A loop tryptophan is the most distinctive residue of this site on the target, a protein adenylyltransferase, and both chains of the starting antibody Fv meet it. All structures and binding effects described here are computed, and none is measured.

Target sequence: MSLYDEVVRQKEAIRRLAAARGAVNIRLFGSVILGEETPESDLDILVEFKPGTSLLDHSALIHDLEDLLGRKVDVLSEKGLHWAVRDRILQEAVPL

Starting Fv: VH: QITLKESGPTLVKPTQTLTLTCTFSGFGKASSNDADSWIRQPPGKALEWLASIWRTGLKAYNPSLKSRLTVTKDTSKNQVVLTMTNMDPVDTATYYCARFQLGGYAYWGQGTLVTVSS VL: DIQMTQSPSSLSTSVGDRVTITCRASQDVSSELAWYQQKPGKAPKLLIYDADTLQSGVASRFSGSGSGTDFTFTISSLQPEDVATYFCQQNIREHDTFGQGTKLEIK

Predicted starting complex, target first:
């Protein structure tokens, strides 16, 4: 079972954990979408945080998702994407 | 403990090539958005971004200086290297390495003053 | 290229005063604006990113607001240790661009 298939199987749990931390519009990008993941690859997730969320919410979401999935998770916000990588990440990203 | 430290010459003659090395430690795995960057500040003037390099090997350069700049990364040594050709007295500045993370440059080295003069 | 213009260029005020510094971008930068503090002889320190998000370990008297082209940085009650130059910076338009800085001094 690919990492992508495992993540999709867990998508409702992922959405619930994200909503609890003020995050919506969950998308996958990076090696999991390209089929290039290794056992050591992070799971790359792009979200939109609602207004009023904090760094604590961001960190908590990372921890919640790592606990759920048993793997390192990198959570990026669409706000704060650097101009040099922004278009590529947005083009690559696939809705969960 | 996260640290960045610039090293290299502090005095360079006009037309020479400047090579600066940033050695970093204490960082976890970089995200796709994280960049190691070089930023300079001439005395009494604004910060000027020079170059950035991402974990994927993607590079970006200040377009007014692009023909003179090369940035490379050696992950085995935790080093990012800037090369700037054809130095001129107007390039006299403090050169910083910095890590872009979470919407801004969250970590900076102490900076190294590079003076370009005869 | 995008220009980042700060106002005022320098400011002298008293401990306890509210300080307001503005940054104007020549193009829409959405909310992708950071604020830095730089003390003489030191590297810049990130205070605020994404226009209004306080960096970890930064005092709550610092705040930011704005979107689009007009941004404001505020110190609610100036402390002696806040003497520094303050810079804005955008990262959504090519290429990373810093404001010219605002020098803050105490009377």
């Amino acid at each position: 079972m690919s990492l992508y298939d495992e993540v999709v199987r867990q998508k409702e749990a992922i959405r619930r954990l994200a909503a609890a931390r003020g995050a919506v519009n969950i998308r996958l990008f990076g090696s999991v979408i390209l089929g290039e993941e290794t056992p050591e690859s992070d799971l790359d997730i792009l979200v939109e945080f609602k207004p009023g969320t904090s760094l604590l919410d961001h960190s908590a979401l990372i921890h919640d998702l790592e606990d759920l999935l048993g793997r390192k998770v990198d959570v990026l916000s669409e706000k704060g994407l650097h101009w040099a990588v922004r278009d590529r990440i947005l083009q690559e990203a696939v809705p969960l | 403990q996260i640290t960045l430290k610039e090293s290299g010459p502090t005095l360079v003659k006009p037309t020479q090539t400047l090579t600066l090395t940033c050695t970093f430690s204490g960082f976890g795995k970089a995200s796709s958005n994280d960049a190691d960057s070089w930023i300079r500040q001439p005395p009494g003037k604004a910060l000027e971004w020079l170059a950035s390099i991402w974990r994927t090997g993607l590079k970006a350069y200040n377009p007014s200086l692009k023909s003179r700049l090369t940035v490379t990364k050696d992950t085995s040594k935790n080093q990012v290297v800037l090369t700037m050709t054809n130095m001129d007295p107007v390039d006299t500045a403090t050169y910083y390495c910095a890590r872009f993370q979470l919407g801004g440059y969250a970590y900076w080295g102490q900076g190294t003053l590079v003076t370009v003069s005869s | 290229d995008i220009q980042m213009t700060q106002s005022p260029s320098s400011l002298s005020t008293s401990v306890g005063d509210r300080v307001t510094i503005t940054c104007r971008a020549s193009q829409d930068v959405s909310s992708e604006l950071a604020w830095y503090q730089q003390k003489p002889g030191k590297a810049p320190k990130l205070l605020i990113y994404d226009a209004d998000t306080l960096q970890s370990g930064v005092a709550s008297r610092f705040s930011g607001s704005g979107s689009g082209t007009d941004f404001t940085f505020t110190i609610s009650s100036l402390q002696p240790e806040d003497v520094a130059t303050y810079f804005c910076q955008q990262n959504i338009r090519e290429h990373d661009t810093f404001g010219q800085g605002t020098k803050l001094e105490i009377k």

Binder residues are marked HC (heavy chain) or LC (light chain), and unmarked residues belong to the target. Numbering is sequential along each chain. Each design is compared with the parent sequence, the best one up to that point.

## Design 1: HC 100

Swapping HC phenylalanine 100 to glutamine is predicted to weaken binding greatly. The CDR-H3 ring rests against His82, and a flexible polar amide is probably a poor substitute for its flat face. The variant cannot be placed reliably on the target, so its contacts are unknown.

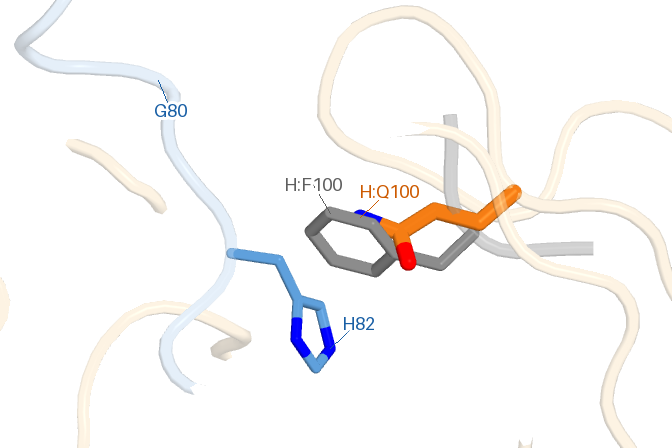
HC phenylalanine 100 to glutamine near Gly80 and His82, with the old side chain gray, the new one orange and target residues blue. Throughout, dashed lines are the polar contacts of just the one model drawn; some don't hold up in repeat predictions, and the text doesn't count them.

## Design 2: HC 32

The HC serine 32 to alanine variant looks like an improvement in predicted binding. This CDR-H1 position keeps its contact with Phe29 and adds a backbone hydrogen bond to Asp74. A methyl group plausibly suits the aromatic neighbor better than a hydroxyl does. The swap is carried forward.

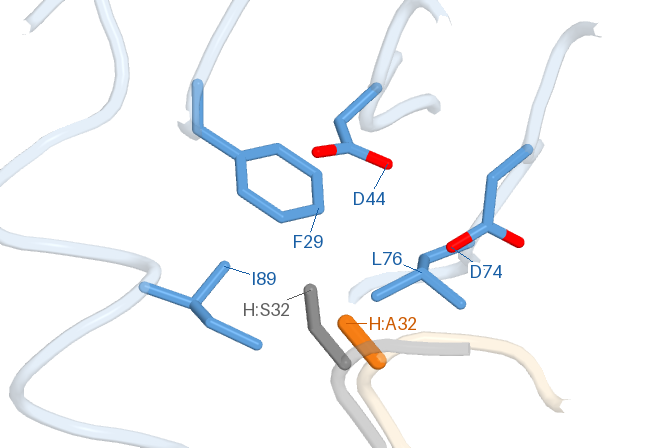
HC serine 32 to alanine, with Phe29 and Asp74.

## Design 3: LC 32

For LC glutamate 32 to lysine, the computed binding outlook is negative. The CDR-L1 glutamate lies against Lys79 and hydrogen-bonds to the Gly80 backbone, whereas lysine bonds to the backbone of Lys79 and Leu81. HC Ala60 and LC Asn91 lose their contacts with Trp83, and LC Ile92 leaves Arg86, suggesting that positive charge here unsettles the fit against this basic loop.

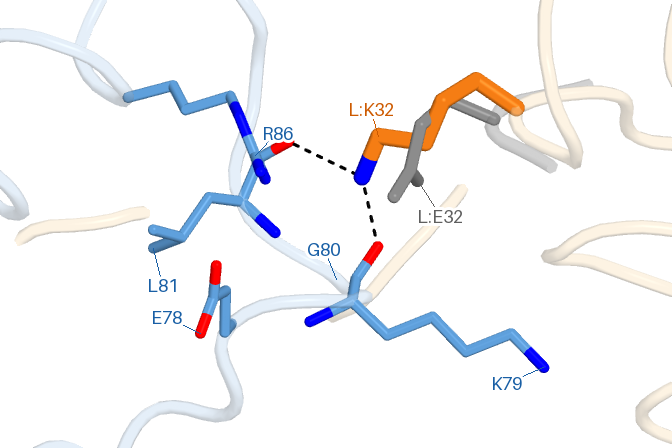
LC glutamate 32 to lysine, with Lys79, Gly80 and Leu81.

## Design 4: LC 32 and LC 95

The variant combining LC glutamate 32 to histidine with LC histidine 95 to glycine has weaker modelled binding than the parent sequence. LC His32 still meets Lys79, but lacks the negative charge and bonds to the backbone of Lys79 instead of Gly80. In CDR-L3, glycine gives up most of the packing against Trp83. Either swap could be responsible.

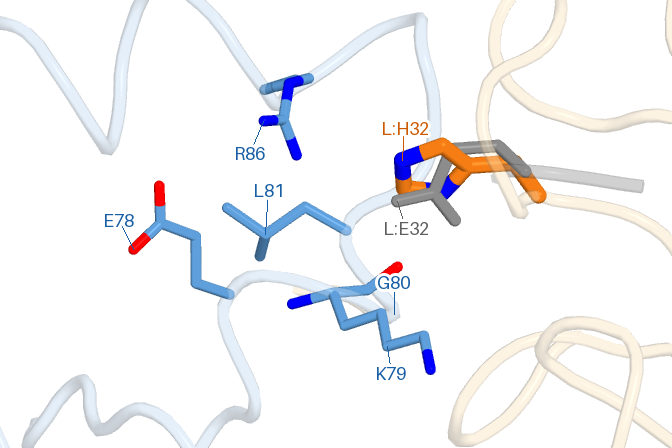
LC glutamate 32 to histidine, with Lys79 and Gly80.

## Design 5: HC 32

In the screen, HC alanine 32 to tyrosine is predicted to weaken binding. Tyrosine retains the Phe29 and Asp74 contacts and also reaches Asp44, while LC Asp50 and LC Asp52 gain polar contacts with Lys79. These additions do not explain the decline, although the ring may be too bulky here.

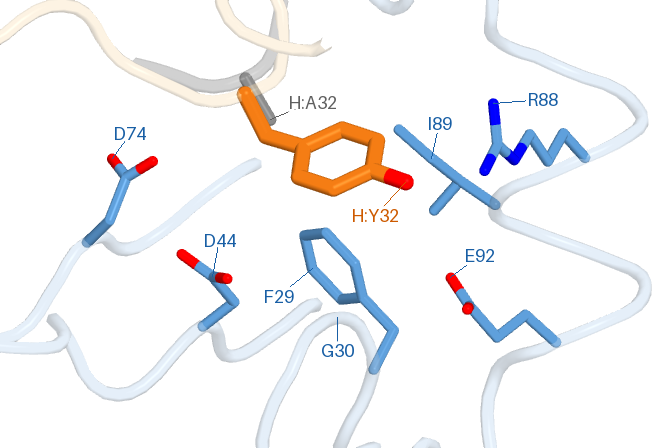
HC alanine 32 to tyrosine, with Phe29, Asp44 and Asp74.

## Design 6: LC 94

The LC glutamate 94 to tyrosine variant looks like a large step backward in the predictions. The CDR-L3 glutamate packs against Trp83, which tyrosine only grazes. A rigid ring may be unable to follow the indole surface as the flexible side chain does.

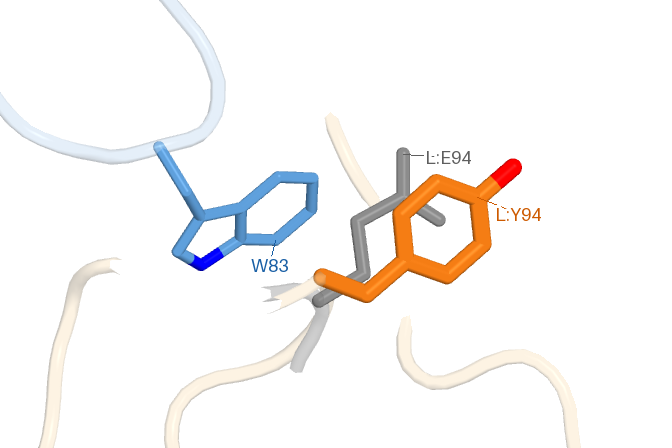
LC glutamate 94 to tyrosine, beside Trp83.

## Design 7: LC 96

The predicted outlook for LC aspartate 96 to isoleucine is strongly negative. This CDR-L3 aspartate touches His82 and hydrogen-bonds to both His82 and Trp83. A hydrocarbon side chain cannot make such bonds, which is the likely cost, but the variant yields no dependable bound structure to confirm it.

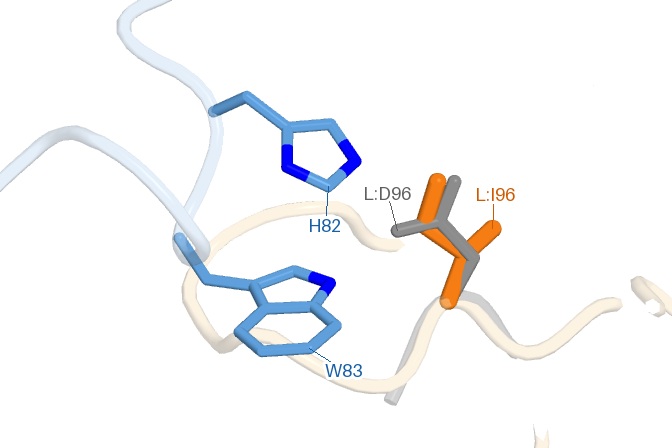
LC aspartate 96 to isoleucine, overlaid on the parent's pose, with His82 and Trp83.

## Design 8: LC 92

With LC isoleucine 92 to arginine, modelled binding is stronger than that of the parent sequence. Both CDR-L3 side chains lie against Arg86, and the new one brings like charges close together. LC Glu32 trades its Gly80 hydrogen bond for packing, and HC Leu102 eases away from Leu55. The contacts do not readily explain the gain. The swap is carried forward.

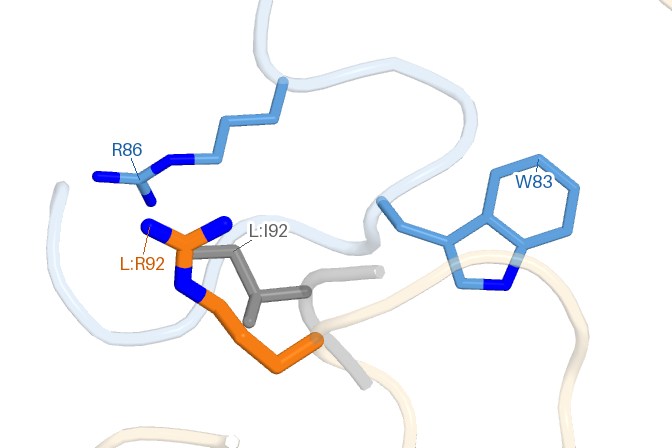
LC isoleucine 92 to arginine, with Trp83 and Arg86.

## Design 9: HC 32

Changing HC alanine 32 to phenylalanine is predicted to weaken binding. The Phe29 packing and Asp74 backbone bond persist, and HC Ser31 gains a hydrogen bond to Asp74. Since both aromatic swaps fare worse than alanine, size seems a likelier problem than the tyrosine hydroxyl.

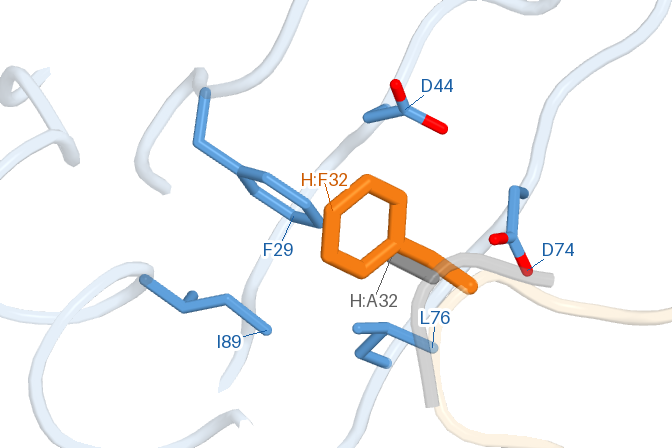
HC alanine 32 to phenylalanine, with Phe29 and Asp74.

## Design 10: HC 56 and LC 95

Together, HC threonine 56 to aspartate and LC histidine 95 to proline look like an improvement in computed binding. The CDR-H2 threonine has no stable partner, whereas aspartate forms a salt bridge with Arg88. Proline only brushes Trp83, where histidine packs. Lys79 gains contact with LC Ser31 and a salt bridge with LC Asp52, while HC Ala60 leaves Trp83 and LC Glu32 leaves Gly80. The new charge pairs may outweigh the lost packing, but neither swap is tested alone. Both are carried forward.

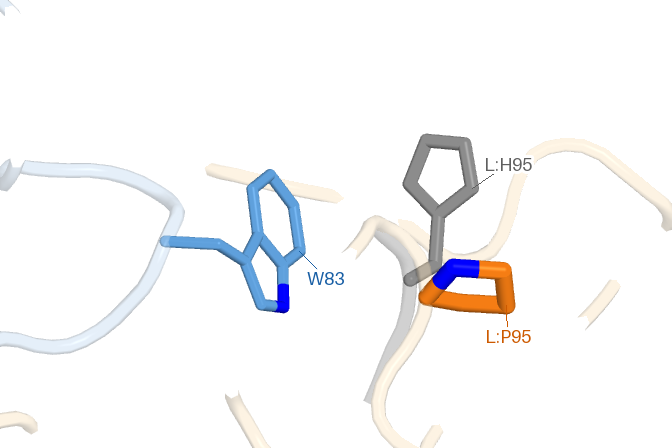
LC histidine 95 to proline, beside Trp83.

## Design 11: HC 102

For HC leucine 102 to valine, the expected effect on binding is neutral. The CDR-H3 leucine skims Leu55, His58 and Gly80, and the shorter valine skims only Gly80. LC Ser31 also loses its Lys79 contact. These interactions apparently contribute little, and leucine stays.

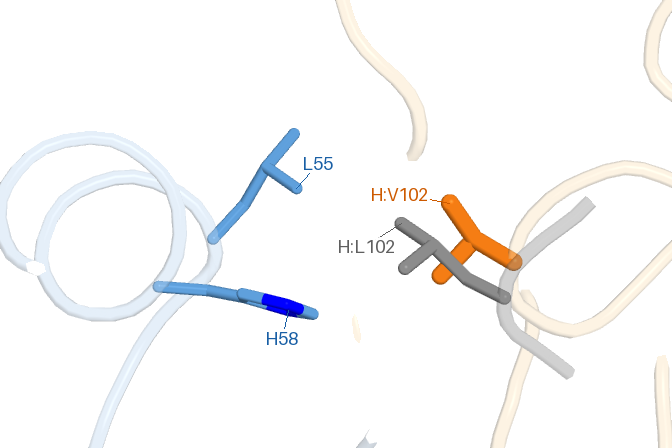
HC leucine 102 to valine, with Leu55 and His58.

## Design 12: LC 91

The LC asparagine 91 to leucine variant is modelled as binding more weakly than the parent sequence. This CDR-L3 position keeps its His82 packing and its main-chain hydrogen bond with Trp83. The cost may be indirect, since LC Asp96 no longer packs against His82, and LC Ser31 and LC Asp52 lose Lys79.

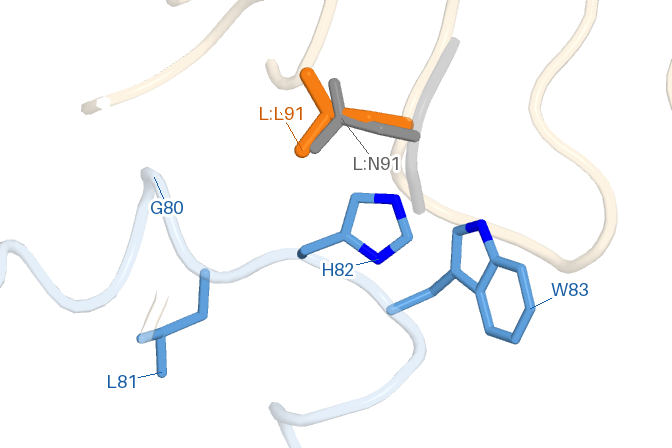
LC asparagine 91 to leucine, with His82 and Trp83.

## Design 13: HC 29

Swapping HC lysine 29 to arginine is predicted to leave binding about unchanged. Either CDR-H1 residue bonds to the Glu40 backbone and forms a salt bridge with Asp42, although only lysine also packs against Asp42. Charge seems to matter more than shape here. Lysine is retained.

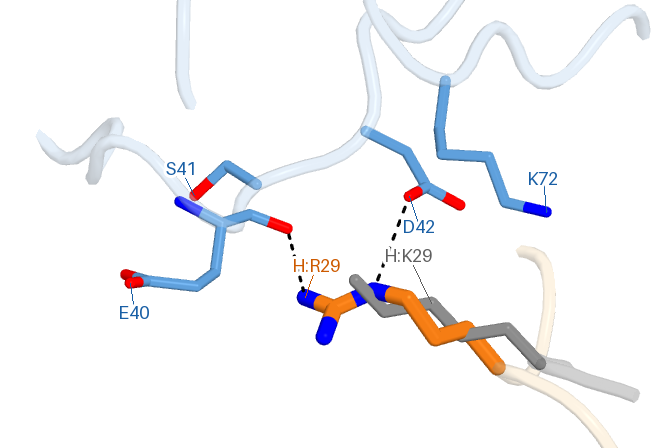
HC lysine 29 to arginine, with Glu40 and Asp42.

## Design 14: HC 55

The HC arginine 55 to lysine variant looks like an even trade in the predictions. The CDR-H2 arginine forms salt bridges with Asp44 and Asp74, while lysine makes only glancing contact with Asp42 and Asp74. A positive charge near this acidic patch may suffice without exact pairing. Arginine stays.

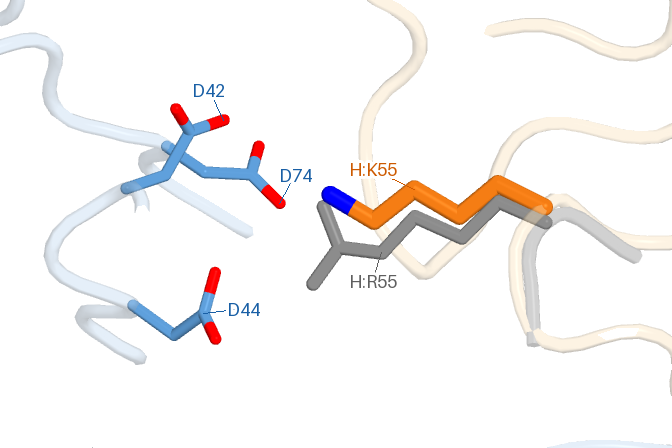
HC arginine 55 to lysine, with Asp42, Asp44 and Asp74.

## Design 15: HC 33

The computed outlook for HC asparagine 33 to valine is strongly negative. The CDR-H1 asparagine sits against Leu76 and Leu81 and hydrogen-bonds to the backbone of Gly80 and His82. Valine makes only nonpolar contacts, with Phe29, Leu76, Val85 and Ile89. HC Ala32 also loses Phe29, HC Arg55 loses Asp44 and HC Leu58 loses Ala84. Hydrophobic packing apparently cannot replace an amide that anchors the target loop.

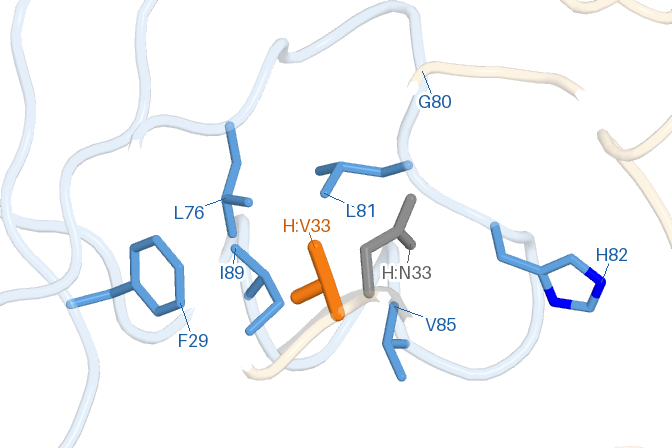
HC asparagine 33 to valine, with Leu76, Gly80, Leu81 and His82.

## Design 16: HC 54

With HC tryptophan 54 to isoleucine, predicted binding is weaker than that of the parent sequence. The CDR-H2 indole spans His82, Ala84 and Val85, whereas isoleucine reaches only Val85, and HC Leu58 leaves Ala84. New contacts from HC Ser31 to Asp74 and HC Ala60 to Trp83 seem not to make up for the smaller surface.

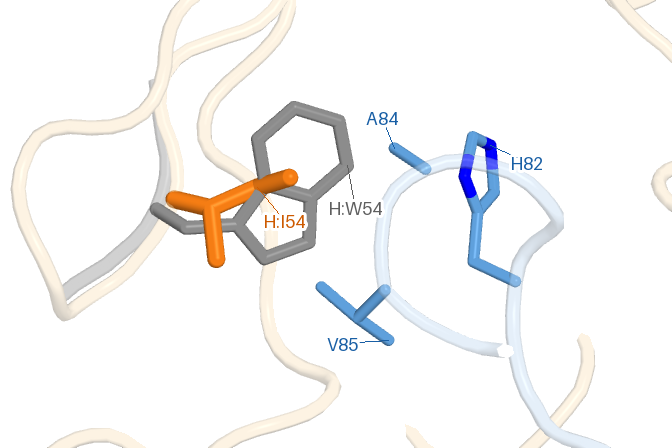
HC tryptophan 54 to isoleucine, with His82, Ala84 and Val85.

## Final sequence and site preferences

The best overall is design 10, which is predicted to bind far better than the start. It carries HC serine 32 to alanine, HC threonine 56 to aspartate, LC isoleucine 92 to arginine and LC histidine 95 to proline.

Final Fv: VH: QITLKESGPTLVKPTQTLTLTCTFSGFGKASANDADSWIRQPPGKALEWLASIWRDGLKAYNPSLKSRLTVTKDTSKNQVVLTMTNMDPVDTATYYCARFQLGGYAYWGQGTLVTVSS VL: DIQMTQSPSSLSTSVGDRVTITCRASQDVSSELAWYQQKPGKAPKLLIYDADTLQSGVASRFSGSGSGTDFTFTISSLQPEDVATYFCQQNRREPDTFGQGTKLEIK

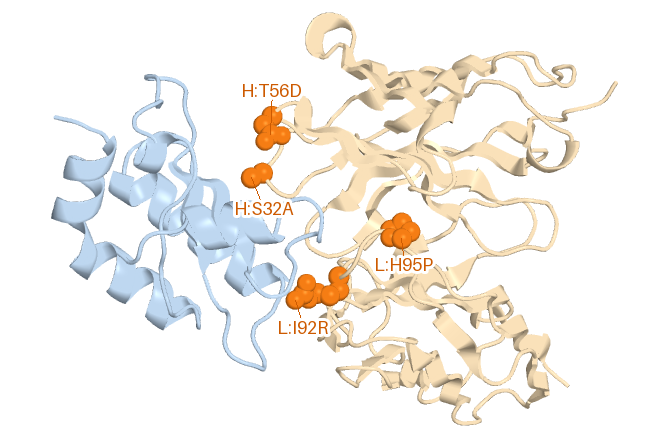
The final complex, with the target pale blue, the binder pale orange and side chains that differ from the start as orange spheres.

The predictions favor a binder that holds the loop around His82 and Trp83 with both aromatic and polar groups. Phenylalanine at HC 100 and tryptophan at HC 54 supply broad packing surfaces, while asparagine at HC 33 and aspartate at LC 96 supply hydrogen bonds. LC Asn91 and LC Glu94 complete the fit, and a small nonpolar residue at HC 32 suits Phe29.

Around this core, the favored design mostly complements the target's charges. Lysine or arginine at HC 29 and HC 55 faces the acidic patch, HC Asp56 pairs with Arg88, LC Asp52 with Lys79 and LC Glu32 with Arg86. LC Arg92, favored despite lying beside Arg86, is the exception. The predictions argue against aromatic rings at HC 32, lysine at LC 32, tyrosine at LC 94, removal of the rings at HC 54 and HC 100, and aliphatic replacements for the polar residues at HC 33, LC 91 and LC 96.